Mutating a minibinder against dienelactone hydrolase

The target is dienelactone hydrolase from Enterobacteriaceae: MKHIQIRNSDMAWHIAANIQFPPNFDESKQYPAIISVHPFGSCKEQTSGNIYGKALAEKGYVVLAYDASFQGESGGEPRWIEDPTQRVEDISRVIDYAVTLPYVDAERIGVLGVCGGGWLCH

The starting binder is: QYITPEEAKEKIKEVDPEFGDDELLAIFEVLLEELKKEAEEDGDEIYIDIEGYKDKEIKGRKYPDFPIRVKIGDKEIYFNLSDLQ

All structures and binding effects here are predicted by computer, not measured.

What does K59I+Y78F+F79L do to the starting binder, our first parent? Its K59 forms a salt bridge with target E89, Y78 pairs backbones with target C115, and F79 rests on target Y52, L112 and V114.

Prediction: The effect is strongly negative, and no reliable pose emerges. Losing a salt bridge while shrinking a hydrophobic anchor may be responsible.

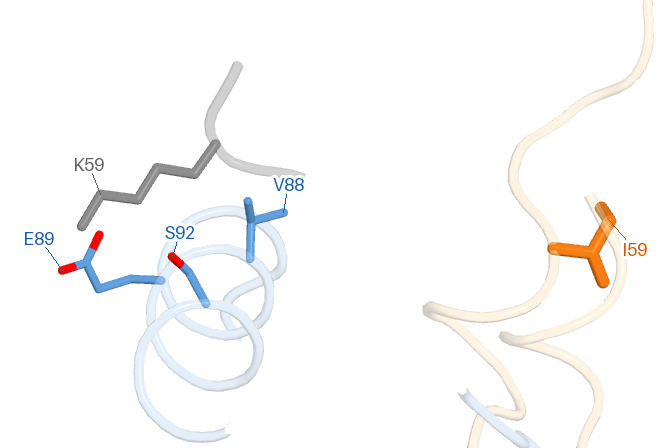
K59I overlaid on the parent's pose near target V88, E89 and S92, with the old side chain gray, the new one orange and the target blue. In every panel, a dashed line is a polar contact in that particular model; the discussion ignores those that don't recur across predictions.

How does P17K+K59R fare? Binder P17 has no lasting target contact, while K59 meets target E89 and S92.

Prediction: The variant is predicted to bind better and becomes the parent. Binder R59 keeps both contacts, though it nears the like-charged target R93, and K17 stays off the interface. The contacts leave the gain unexplained.

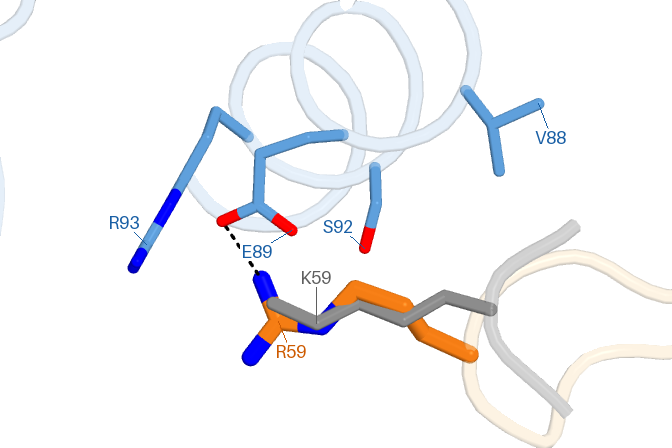
K59R with target V88, E89, S92 and R93.

What follows from E34Q+R61S+F79Q? Binder E34 lies against target Y52 and A55, R61 bridges to target D96, and F79 covers a hydrophobic patch.

Prediction: Binding is predicted to be far worse, with no trustworthy pose. Polar glutamine probably suits the patch poorly, and serine cannot keep the salt bridge.

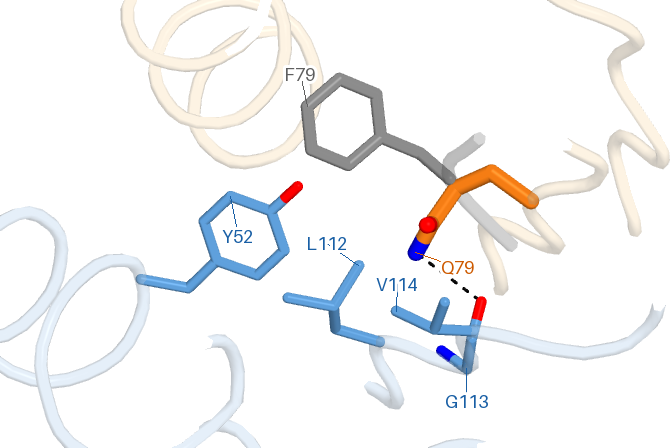
F79Q with target Y52, L112, G113 and V114.

What about P67D+S82L? Binder P67 makes no stable target contact, and S82 touches target V111 and pairs with its backbone.

Prediction: The effect is negative. Binder L82 retains the V111 contacts, but I58 leaves target I91 and R59 loses target E89. Replacing the rigid proline may unsettle that part of the binder.

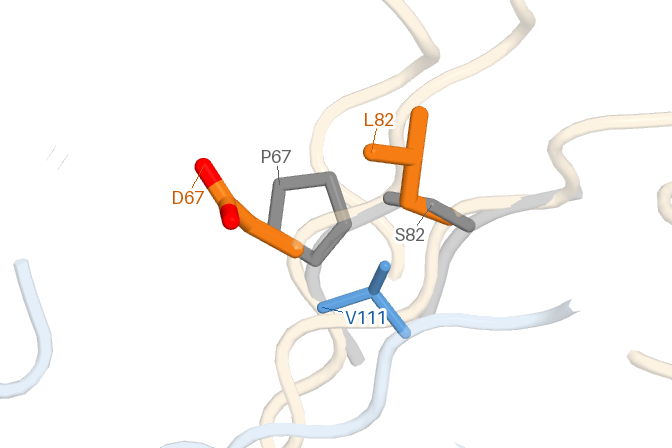
S82L and P67D, with target V111.

How does L35Y+E76L+Y78V compare? Binder L35 contacts target Y52, E76 pairs backbones with target G117, and Y78 lies against target C115 and C121.

Prediction: This variant is predicted to bind far worse. Binder Y35 and F79 both lose target Y52, L76 loses the backbone bond, and V78 keeps only its backbone bond to C115. The bulkier tyrosine may disturb packing around Y52.

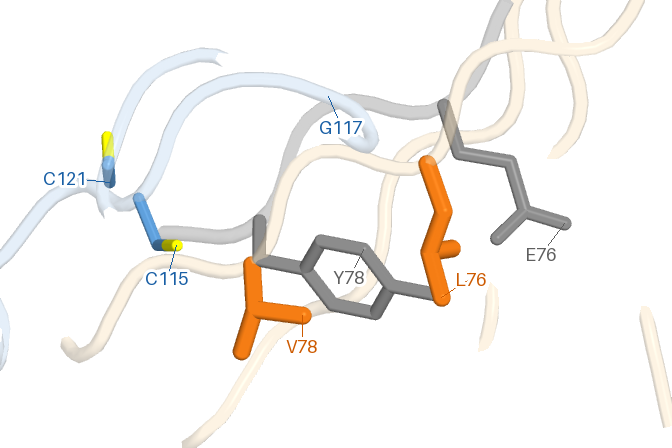
Y78V and E76L with target C115, G117 and C121.

What happens with E14K+Y78P? Binder E14 is off the interface, while Y78 sits in the strand that pairs with target C115.

Prediction: The effect is strongly negative. Binder P78 keeps the local contacts, but I27, L35 and F79 lose target Y61, Y52 and L112, respectively. Proline lacks a backbone NH and may distort the strand.

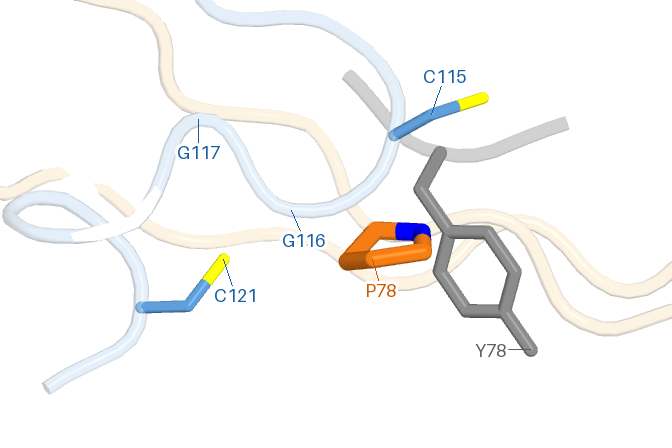
Y78P with target C115, G116, G117 and C121.

Does E34I+D83W change anything? Binder E34 rests on target Y52 and A55, and D83 grazes target I109.

Prediction: Binding is expected to stay about the same, so the parent is kept. Binder I34 meets target I51 and Y52, and W83 spreads over target Y61 and R108 to G110. Meanwhile binder L35 loses target Y52 and L84 loses target V111, perhaps cancelling any gain.

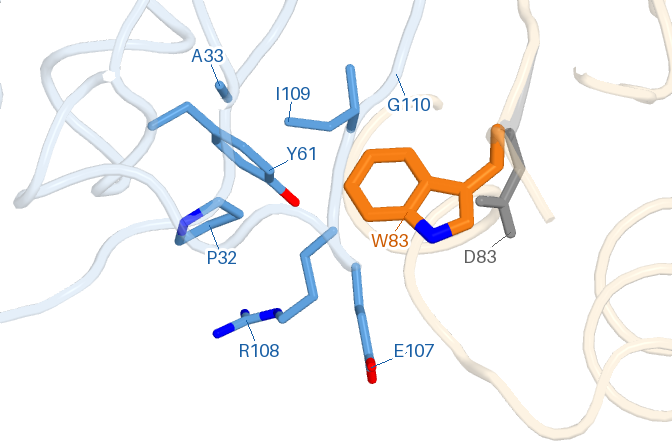
D83W with target Y61, R108, I109 and G110.

What does A26W+E33I+L81R do? Binder A26 brushes target Y61, E33 forms a salt bridge with target K59, and L81 lightly touches target V111 and L112.

Prediction: The variant is predicted to bind much worse, and its placement is uncertain. A lost salt bridge, added bulk or a charge beside hydrophobic residues could each contribute.

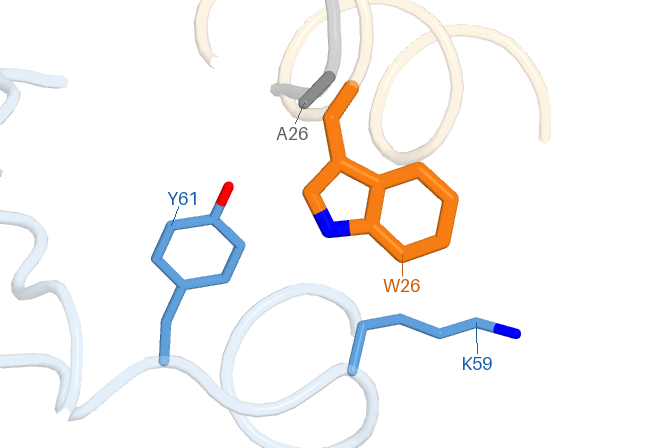
A26W with target K59 and Y61.

How about E34L+E76N+L84Y? Binder E34 touches target Y52 and A55, E76 bonds to target G117, and L84 nestles among target I95, I109 and V111.

Prediction: The effect is negative. Binder L34 adds target I51, but N76 loses the backbone bond and Y84 loses V111. The strand may fit less well at both ends.

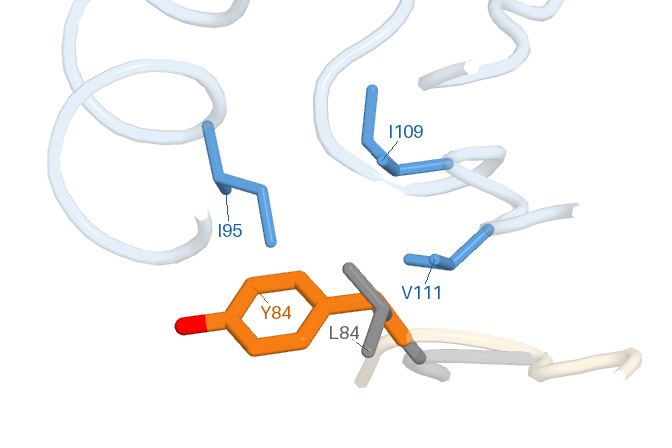
L84Y with target I95, I109 and V111.

What comes of A26R+S82L+D83L? Binder A26 and D83 only skim target Y61 and I109, respectively, while S82 pairs with target V111.

Prediction: Binding is predicted to be better, and this becomes the parent. Binder L82 holds V111, L83 grazes target I109 and G110, and R26 approaches the like-charged target R108. Leucines may suit this hydrophobic stretch, but S82L also appeared in a losing variant, and no new contact clearly explains the gain.

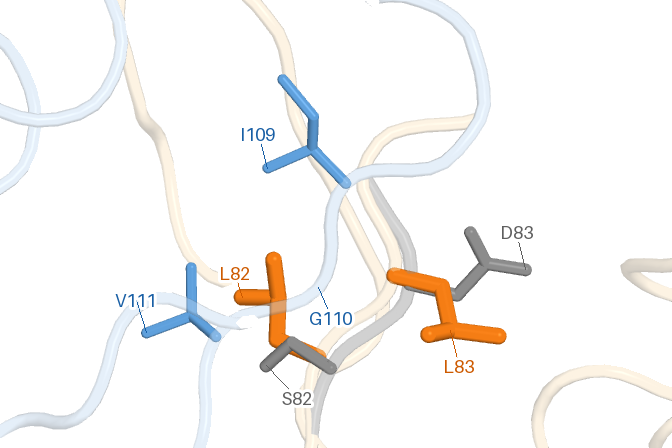
S82L and D83L with target I109, G110 and V111.

What is the effect of E23L+L35F? Binder E23 hydrogen-bonds to target Y61 and forms a salt bridge with target R108, while L35 contacts target Y52.

Prediction: It is strongly negative. Both new side chains still touch those residues, but binder L23 can make neither polar bond. That loss is a plausible cause, as is a larger residue again at binder position 35.

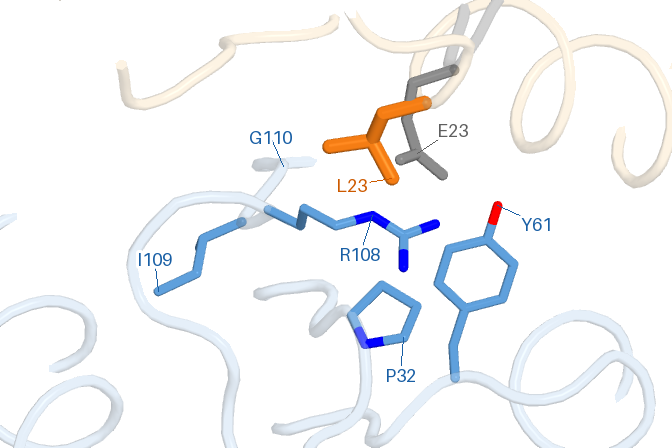
E23L with target Y61, R108 and I109.

How does E76L+Y78I fare? In this parent, binder E76 skims target G116 and G117, and Y78 both touches and pairs with target C115.

Prediction: The variant is predicted to bind better and becomes the parent. Binder L76 forms a backbone bond to G117, I78 keeps the one to C115, and I58 regains target I91. Strand pairing may improve, yet E76L with the similar Y78V lost when combined with L35Y, so context seems to matter.

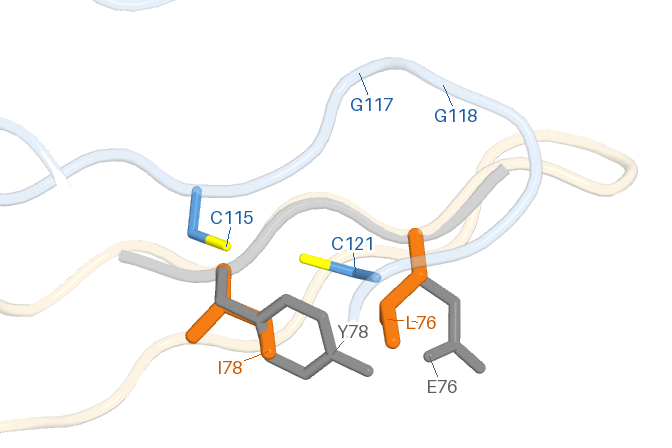
Y78I and E76L with target C115, G117, G118 and C121.

What happens with I27M+K75R? Binder I27 sits against target I34, L56 and Y61, while K75 has no persistent target contact.

Prediction: Binding is predicted to be far worse. Binder M27 keeps the same neighbors, but L76 loses its bond to target G117. Flexible methionine may fit less snugly, or R75 may disturb the strand.

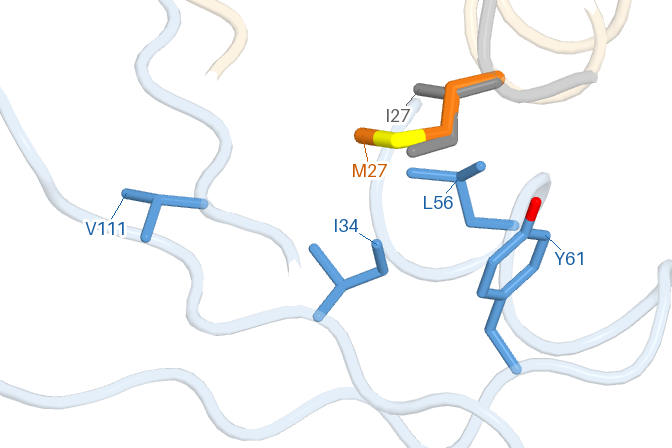
I27M with target I34, L56, Y61 and V111.

What does R59E+K75H do? Binder R59 now lies along target S92 and I95 and bridges to target D96, while K75 is off the interface.

Prediction: The effect is negative. Binder E59 finds target R93 but loses D96 and approaches the like-charged target E89. These acidic neighbors probably favor a positive side chain.

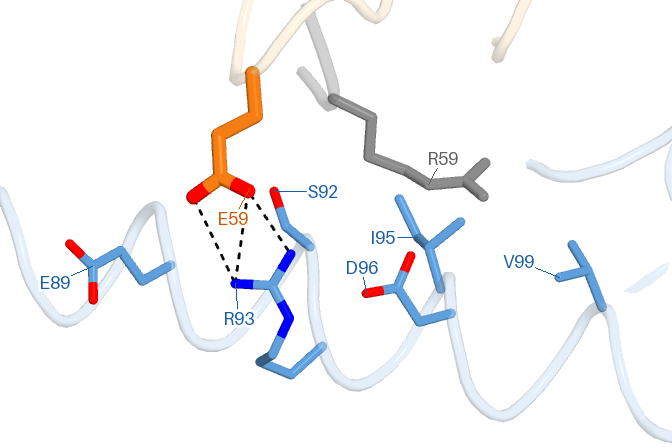
R59E with target E89, S92, R93, I95 and D96.

What about E34P+R59Y+F79L? Binder E34 contacts target I51, Y52 and A55, R59 pairs with target D96, and F79 spans target Y52, L112 and V114.

Prediction: This variant is predicted to bind much worse. Binder P34 keeps its contacts but may bend its helix, Y59 gives up the salt bridge, and the smaller L79 loses L112. Any of these could matter.

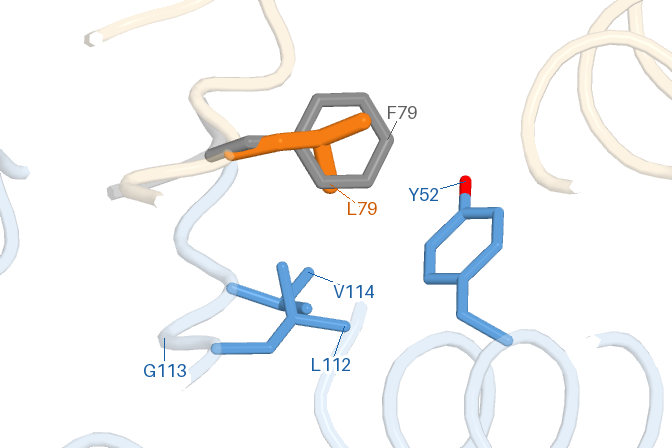
F79L with target Y52, L112, G113 and V114.

How does E38Q+F79D compare? Binder E38 grazes target Y52, and F79 covers target Y52, L112 and V114.

Prediction: The effect is strongly negative. Binder Q38 still grazes Y52, while D79 abandons the hydrophobic patch for target G113. Losing the ring is the likely cause, since every variant replacing F79 fares far worse, though none changes it alone.

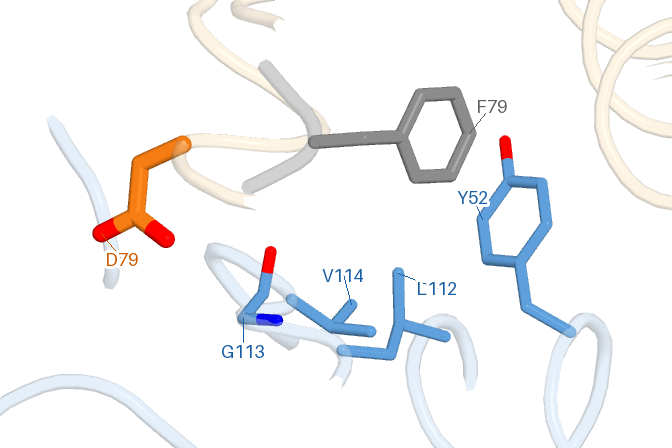
F79D with target Y52, L112, G113 and V114.

The best design carries P17K+A26R+K59R+E76L+Y78I+S82L+D83L and is predicted to bind far better than the start, with a confidently modelled interface: QYITPEEAKEKIKEVDKEFGDDELLRIFEVLLEELKKEAEEDGDEIYIDIEGYKDKEIRGRKYPDFPIRVKIGDKLIIFNLLLLQ

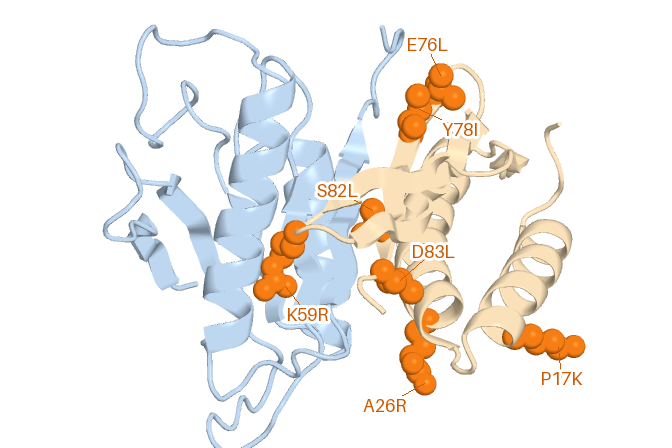
The final complex, with the target pale blue, the binder pale orange and the mutated side chains as orange spheres.

The predictions favor a binder whose residues 76 to 84 pair backbones with target I109, V111, G113, C115 and G117, with aliphatic side chains at binder positions 76, 78 and 81 to 84, and phenylalanine at 79. Alongside, the binder's helical I27, V30, L31 and L35 cover the hydrophobic surface around target I34, Y52, L56 and L112.

Charge is favored at the edges: binder E23 for target Y61 and R108, binder E33 for target K59, and binder R59 near target E89 and D96. The predictions discourage removing those charges, replacing F79, putting aromatics at binder position 35, or placing proline in the contacting helix or strand. Because mutations come in groups, each preference is an inference.